User: The target is an archaeal thioredoxin domain-containing protein: MRQSAVLWVMLLNLVLAGCTSPNNDLYSGEDISPNKAYRNFELIDSNNTTFNSSSIEGRVTVVNFFLTNCYDACSFITVDLKSLYDEFSVELEENLTFLSITVDPWRDGPGDLIDYMNYFNTSWTYLTTDDFVDGNFSSVEQIWSDFGITVVLTESQNSTSIEGRGHTVYYDVEHTNGIVIVGKDGLQRVRWSEDNWNLDGIKSDLALILQE

The starting binder is a nanobody, numbered sequentially along its chain: QVQLVESGGGSVQAGGSLRLSCAASGSTSRIIRMGWFRQAPGKEREGVAALNTPNGKTYYADSVKGRFTVSLDNAKNTVYLQMNSLKPEDTALYYCAASLRFFSESLRPEDYDYWGQGTQVTVSA

Predicted structure:
């Protein structure tokens, strides 16, 4: 009964706040307003084990979009996420989880994720997929769409081919870099991208969302 | 922006030792690899040694394995190259380089984003 009463009061407050419009600086990062959901998904992790998004329900989630063959900000974002992960270690497992989801499933297999994780000394969940059908990875493309991640393949003479995963193509991946912090209710709260990246601001936003 | 400044070059006789230093400044917390490269007259720039800053793993060209050691002092943002048992063929202009991006290869010059101006090492017979 107290859980139901707390939920009812919070829902009432949210409805009333939604009817009055002026707050635009709730977070240091880019507010995701209205708070956006994502559809349940299944992917594979670095151990080649099925990952289901139901496993993170009820926890604040830091969701990162990256690739191992990154020619942009992925590396410094990963270094800063390691710092964030270590700082909030008390919250892990019960209240907080991290996901890094590839934007390059054409090249990033489970072994490539392990190599990346070993390089950065990271231990949270890294995700890819192998559900390639008719030129698409529908499961991960759904996730990119739900999180507002743009992924574009461009021809590059200096890029690696898709070796071991199908056919040879020389390409670079251009994508929306950064993270989205998702609340315990599964609704997206704030976006941080390369353009506004600030680790102290991210720490402040994460702490605030954890207190919800 | 990262700035790199090498020091410690000089002249030494074969069998001697030198220690090169590379002080990094600017956005150094985002550096994930530091490398040492060298270029002898009439030759292409070649990789000598590299260090992954997140995990501390080191890599060496075959020609210097067992003689050269790369190390990092995080407190000073300084990478070192200890060069022992120097040979005349080690004579070159030595460059420090830094990468902000992950690549599987560690000693390719094209994978490094920032470069120092170089310090000369001369080894006489």
């Amino acid at each position: 009964m107290r859980q139901s009463a707390v939920l009812w009061v919070m829902l009432l407050n949210l409805v009333l706040a939604g009817c009055t419009s002026p707050n635009n600086d709730l977070y240091s990062g880019e507010d995701i307003s209205p708070n956006k959901a994502y559809r349940n998904f299944e992917l594979i992790d670095s151990n080649n084990t099925t990952f289901n998004s139901s496993s993170i329900e009820g926890r604040v989630t830091v969701v990162n979009f990256f690739l191992t063959n990154c020619y942009d900000a992925c590396s410094f974002i990963t270094v800063d996420l390691k710092s964030l992960y270590d700082e909030f270690s008390v919250e892990l497992e019960e209240n907080l989880t991290f996901l890094s989801i590839t934007v390059d499933p054409w090249r990033d297999g489970p072994g490539d994720l392990i190599d990346y994780m070993n390089y950065f000394n990271t231990s949270w969940t890294y995700l890819t997929t192998d559900d390639f059908v008719d030129g698409n990875f529908s499961s991960v493309e759904q996730i990119w769409s739900d999180f507002g991640i743009t992924v574009v393949l461009t021809e590059s003479q200096n890029s690696t081919s898709i070796e071991g995963r199908g056919h040879t193509v020389y390409y670079d991946v251009e994508h929306t870099n950064g993270i989205v912090i998702v609340g315990k209710d599964g609704l997206q709260r704030v976006r941080w991208s390369e353009d506004n990246w600030n680790l102290d601001g991210i720490k402040s936003d994460l702490a605030l969302i954890l207190q919800e | 922006q990262v700035q790199l400044v090498e020091s410690g070059g000089g002249s030494v006789q074969a069998g001697g030792s030198l220690r090169l230093s590379c002080a990094a400044s600017g956005s150094t917390s985002r550096i994930i690899r530091m490398g040492w490269f060298r270029q002898a007259p009439g030759k292409e720039r070649e990789g000598v040694a590299a260090l992954n800053t997140p995990n501390g793993k080191t890599y060496y060209a075959d020609s210097v394995k067992g003689r050269f050691t790369v190390s990092l002092d995080n407190a000073k943002n300084t990478v070192y190259l200890q060069m022992n048992s120097l040979k005349p063929e080690d004579t070159a202009l030595y460059y420090c380089a830094a990468s902000l991006r992950f690549f599987s290869e560690s000693l390719r010059p094209e994978d490094y984003d920032y470069w120092g101006q170089g310090t000369q090492v001369t080894v006489s017979a």

Reply: All structures and mutation effects here are inferred from computer predictions, not measured.

User: The binder's Asn52, in CDR2, hydrogen-bonds to the target's Tyr119 and packs against it. Describe the change in predicted affinity from mutating Asn52 to Lys.

Reply: Predicted affinity falls sharply, and the mutant has no reliable binding pose. Lysine is probably too long to replace the short amide's hydrogen bond. Asn52 stays.

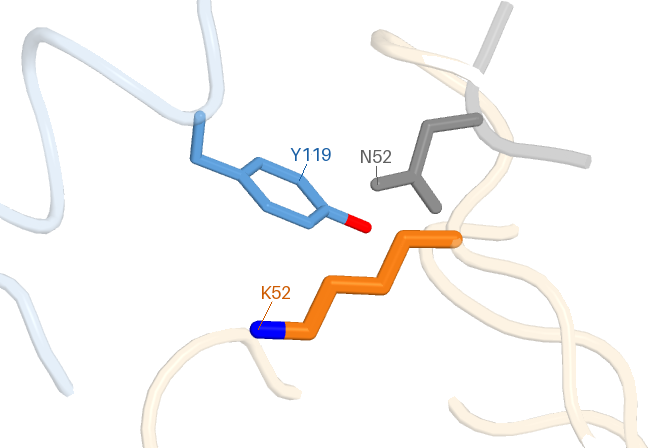
Asn52 to Lys near Tyr119, with the old side chain gray, the new one orange and target residues blue. These views use one predicted model apiece and draw its polar contacts as dashes; only those that persist from model to model count as bonds in the text.

User: Ser104, in CDR3, makes no stable contact with the target. Does Ser104 to Lys outperform the parent sequence?

Reply: Yes, by a wide margin in the predictions. Lysine forms salt bridges with the target's Asp112 and Asp115, apparently supplying the reach and positive charge that serine lacks. This mutant becomes the parent sequence.

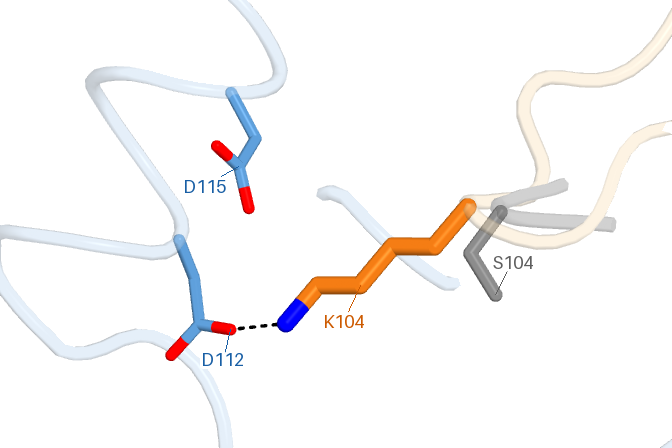
Ser104 to Lys, with the target's Asp112 and Asp115.

User: Arg30, in CDR1, rests against the target's Phe76. How does Arg30 to Val alter the interaction?

Reply: The predicted interaction is diminished, so Arg30 stays. Valine still touches Phe76, and the contacts alone don't explain the loss. Arginine's long, charged side chain may suit the aromatic ring better.

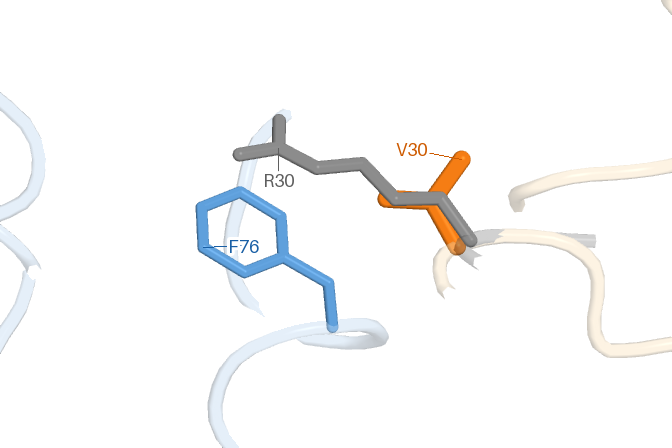
Arg30 to Val, with the target's Phe76.

User: Arg33, also in CDR1, lies against the target's Tyr119 and hydrogen-bonds to it. Does Arg33 to Glu bind more tightly than the parent sequence?

Reply: No, predicted binding is much weaker, and no convincing complex emerges. Glutamate is shorter and reverses the charge, so it probably cannot reproduce arginine's hold on the tyrosine. Arg33 is kept.

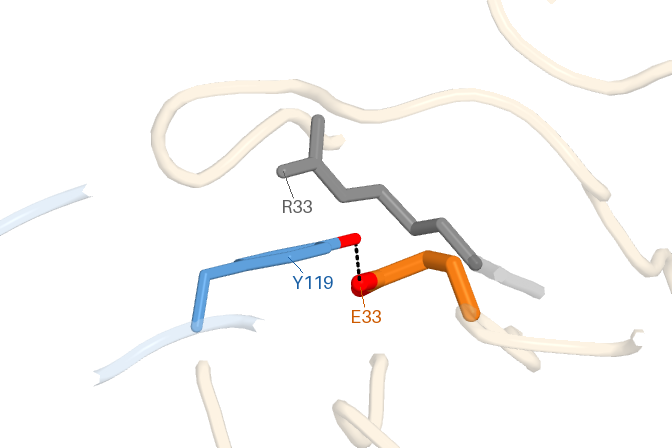
Arg33 to Glu, with the target's Tyr119.

User: Pro54, in CDR2, sits against the target's Tyr119 and Phe120. Does Pro54 to Phe reduce affinity?

Reply: Yes, it greatly reduces predicted affinity. Phenylalanine contacts the target's Val79 and Phe120 but leaves Tyr119. The binder's Arg33 and Asn55 stop packing against that tyrosine, and Asn52 trades its original hydrogen bond for one to the Tyr119 backbone. Proline's compact ring seems to keep these neighbors in place, and it stays.

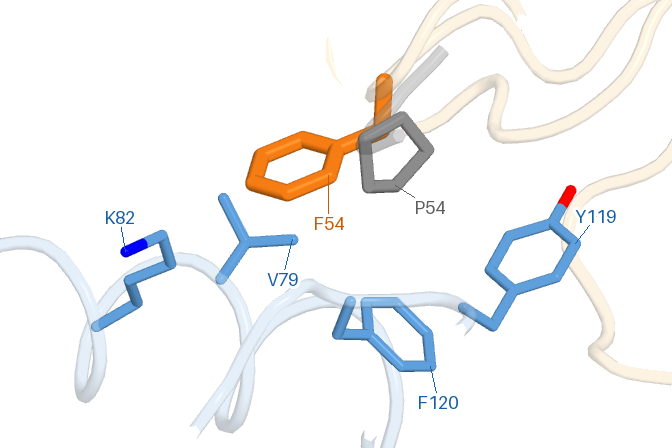
Pro54 to Phe, with the target's Val79, Lys82, Tyr119 and Phe120.

User: Glu110, in CDR3, only grazes the target's Thr160. Does Glu110 to Gln lose or gain affinity?

Reply: Neither, as predicted affinity is about the same. Glutamine makes no lasting contact, which suggests that this charge matters little at the edge of the interface. The parent sequence keeps Glu110.

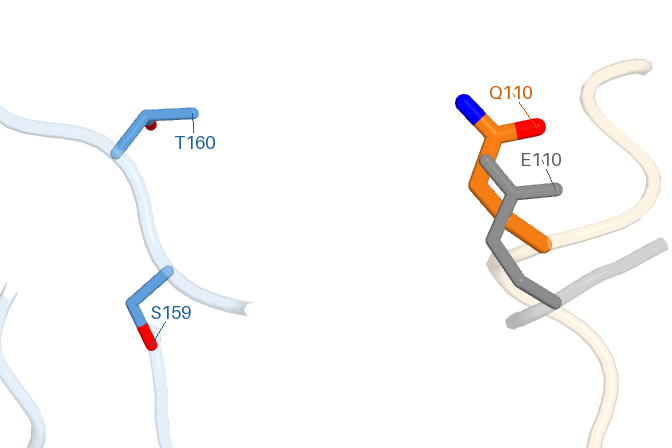
Glu110 to Gln, with the target's Ser159 and Thr160.

User: Phe102, in CDR3, nestles among the target's Thr68, Asp115, Tyr116, Tyr119 and Phe120, and its backbone hydrogen-bonds to the target's Ser75. What happens to predicted affinity with Phe102 to Tyr?

Reply: It rises. Tyrosine keeps these contacts except the one with Asp115. The retained ring probably preserves the fit in this aromatic pocket, but no new hydrogen bond appears to explain the gain. Tyr102 joins Lys104 in the parent sequence.

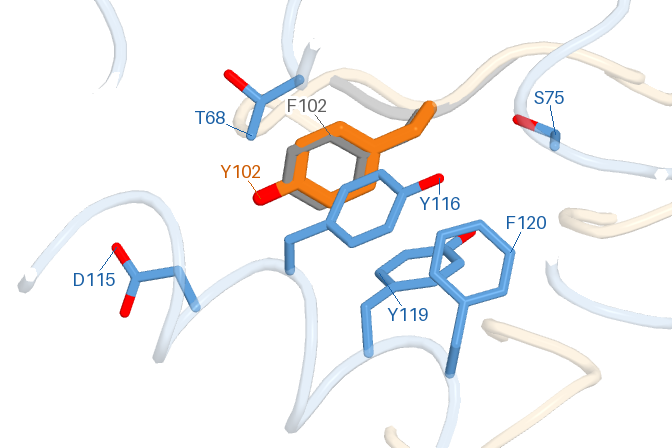
Phe102 to Tyr, with the target's Thr68, Ser75, Asp115, Tyr116, Tyr119 and Phe120.

User: Ile32, in CDR1, touches the target's Ser75, Tyr119 and Phe120, with a backbone hydrogen bond to Tyr119. Does Ile32 to Phe outperform the parent sequence?

Reply: No, it is predicted to do far worse, and its placement on the target is uncertain. Both residues are hydrophobic, so shape is the likely problem, with a broad ring crowding a space that suits isoleucine. Ile32 remains.

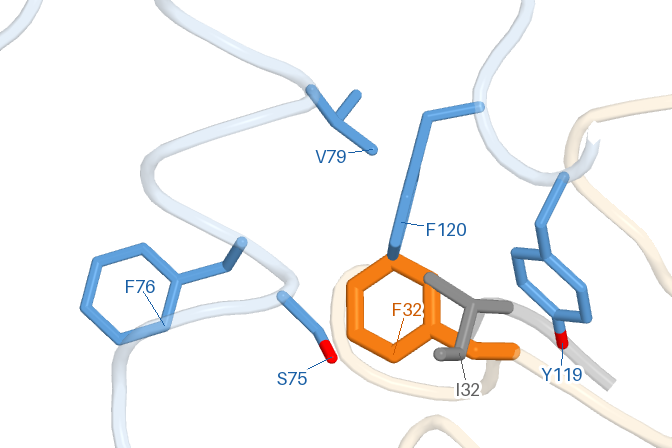
Ile32 to Phe, with the target's Ser75, Phe76, Val79, Tyr119 and Phe120.

User: How does Pro54 to Arg, replacing the ring that lies on the target's Tyr119 and Phe120, alter the interaction?

Reply: The modelled interaction is greatly diminished. Like phenylalanine, arginine contacts the target's Val79 and Phe120, and the binder's Asn52 switches its hydrogen bond to the Tyr119 backbone. The binder's Arg30 gains a salt bridge to the target's Asp80, while Ile32 loses touch with the target's Ser75. The new bridge apparently cannot offset the disturbed fit around Tyr119, so Pro54 stays.

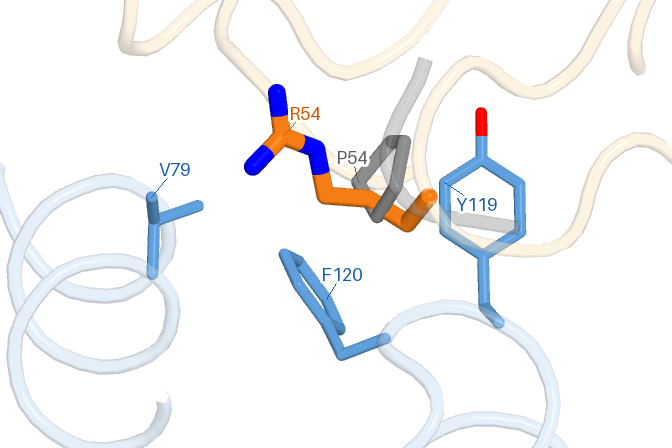
Pro54 to Arg, with the target's Val79, Tyr119 and Phe120.

User: Tyr102 packs among the target's Thr68, Tyr116, Tyr119 and Phe120, and its backbone bonds to the target's Ser75. Does Tyr102 to Thr bind more tightly?

Reply: No, computed binding is far weaker. Threonine keeps the backbone hydrogen bond and adds a side-chain bond to Ser75, but the packing disappears. A small polar group seems a poor exchange for a ring that fills the pocket. Tyr102 is retained.

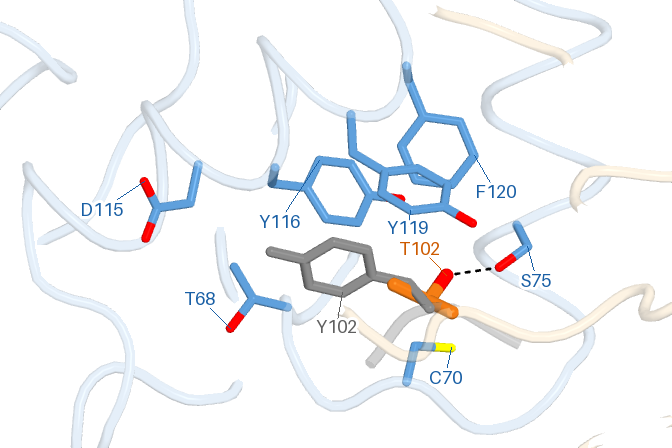
Tyr102 to Thr, with the target's Thr68, Cys70, Ser75, Asp115, Tyr116, Tyr119 and Phe120.

User: Lys104 forms salt bridges with the target's Asp112 and Asp115. Does Lys104 to Asn reduce affinity?

Reply: Yes, it reduces predicted affinity. Asparagine, like the original serine, makes no persistent contact. Both are short and neutral, which suggests that this acidic patch calls for length and positive charge. Lys104 stays.

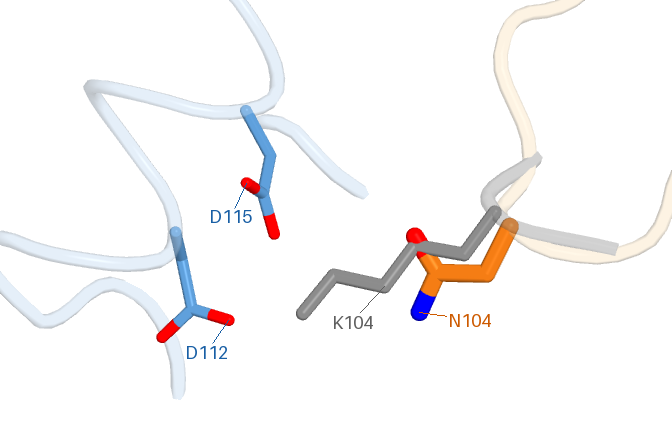
Lys104 to Asn, with the target's Asp112 and Asp115.

User: Does Tyr102 to Ile, in the pocket formed by the target's Thr68, Tyr116, Tyr119 and Phe120, lose or gain affinity?

Reply: It loses a great deal of predicted affinity, and the model finds no dependable pose. Hydrophobicity alone appears insufficient. Phenylalanine and tyrosine both offer a large, flat ring, which the branched isoleucine and threonine lack. The parent sequence keeps Tyr102.

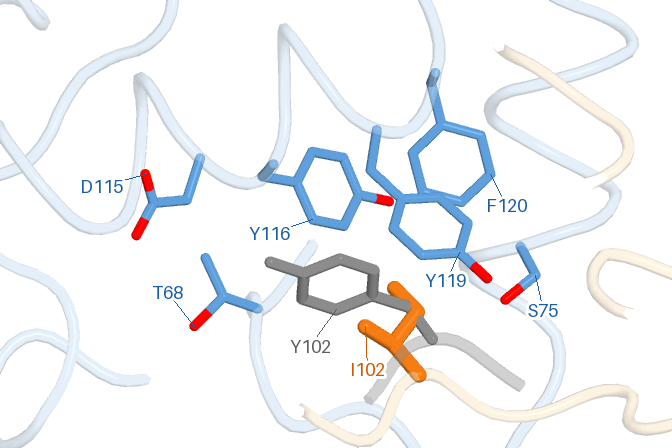
Tyr102 to Ile, with the target's Thr68, Ser75, Asp115, Tyr116, Tyr119 and Phe120.

User: Arg101, in CDR3, leans on the target's Tyr71. Describe the change in predicted affinity from Arg101 to Asn.

Reply: Predicted affinity rises. Asparagine still packs against Tyr71, while the binder's Ile32 loses contact with the target's Ser75. These contacts don't account for the improvement, though a shorter, neutral residue may let the loop settle more easily. Asn101 is carried into the parent sequence.

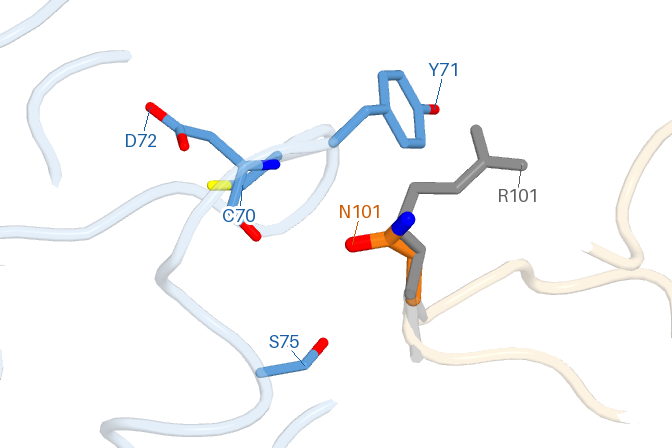
Arg101 to Asn, with the target's Cys70, Tyr71, Asp72 and Ser75.

User: Pro54 still rests on the target's Tyr119 and Phe120. Does Pro54 to Ala outperform the parent sequence?

Reply: No, it falls far short in the predictions. Alanine only brushes those rings, and the binder shifts, losing the Asn52 hydrogen bond and Asn55 packing with Tyr119. Since small and large replacements both do badly, proline's particular shape and backbone rigidity probably matter. It stays.

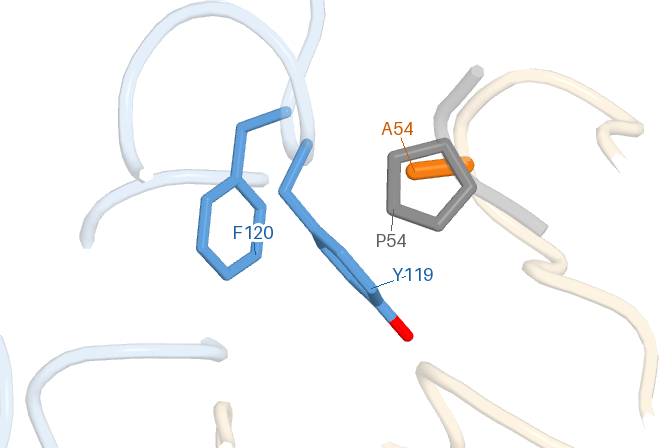
Pro54 to Ala, with the target's Tyr119 and Phe120.

User: Ile32 now packs against the target's Tyr119 and Phe120, keeping its backbone hydrogen bond to Tyr119. How does Ile32 to Tyr alter the interaction?

Reply: The predicted interaction is much diminished. Tyrosine keeps the backbone bond but packs against the target's Ser75, Phe76 and Val79 instead. The binder's Pro54 gains a backbone hydrogen bond to the target's Asn121, yet Arg33 loses its hold on Tyr119 and Asn52 loses its hydrogen bond there. As with phenylalanine, the ring seems too bulky for isoleucine's place, so Ile32 stays.

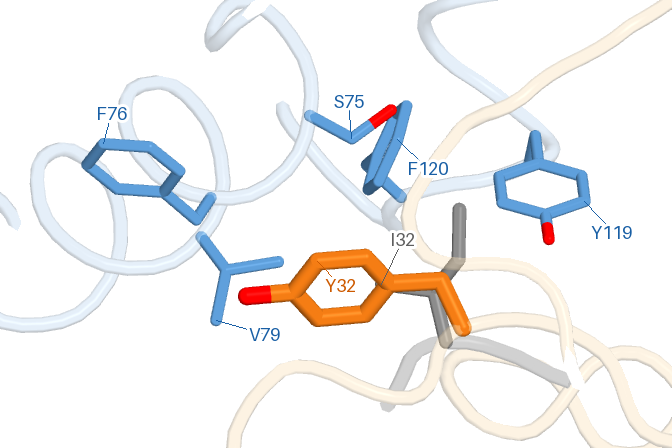
Ile32 to Tyr, with the target's Ser75, Phe76, Val79, Tyr119 and Phe120.

User: Which design comes out best?

Reply: The one combining Ser104 to Lys, Phe102 to Tyr and Arg101 to Asn. It has a confidently modelled interface and is predicted to bind far better than the starting nanobody.

Its sequence is: QVQLVESGGGSVQAGGSLRLSCAASGSTSRIIRMGWFRQAPGKEREGVAALNTPNGKTYYADSVKGRFTVSLDNAKNTVYLQMNSLKPEDTALYYCAASLNYFKESLRPEDYDYWGQGTQVTVSA

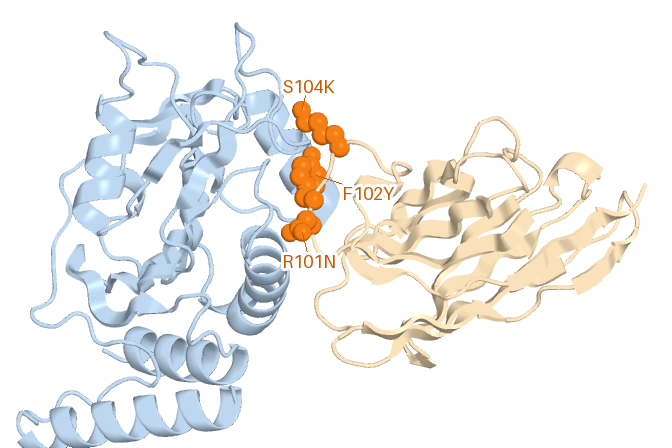
The whole final complex, with the target pale blue, the binder pale orange and the side chains that differ from the start as orange spheres.

User: What does this target want from a binder?

Reply: The predictions favor a close fit around the target's Tyr119 and Phe120. On the binder, that means branched, hydrophobic Ile32, rigid Pro54, and hydrogen bonds to Tyr119 from Arg33 and Asn52. The binder's Asn55, never mutated, also touches Tyr119 and bonds to the backbone of the target's Asn118.

In CDR3, they favor an aromatic ring at 102, preferably tyrosine, and a long, positive side chain at 104, where lysine pairs with the target's Asp112 in the final model. Asparagine is preferred to arginine at 101, which meets the target's Tyr71 alongside the binder's untested Phe103. In CDR1, arginine is preferred to valine at 30, against the target's Phe76.

The changes to avoid are aromatic rings at 32, glutamate at 33, lysine at 52, replacing Pro54, removing the ring at 102, and short, neutral residues at 104. New hydrogen bonds or salt bridges do not rescue predicted binding in mutants that give up the fit around Tyr119.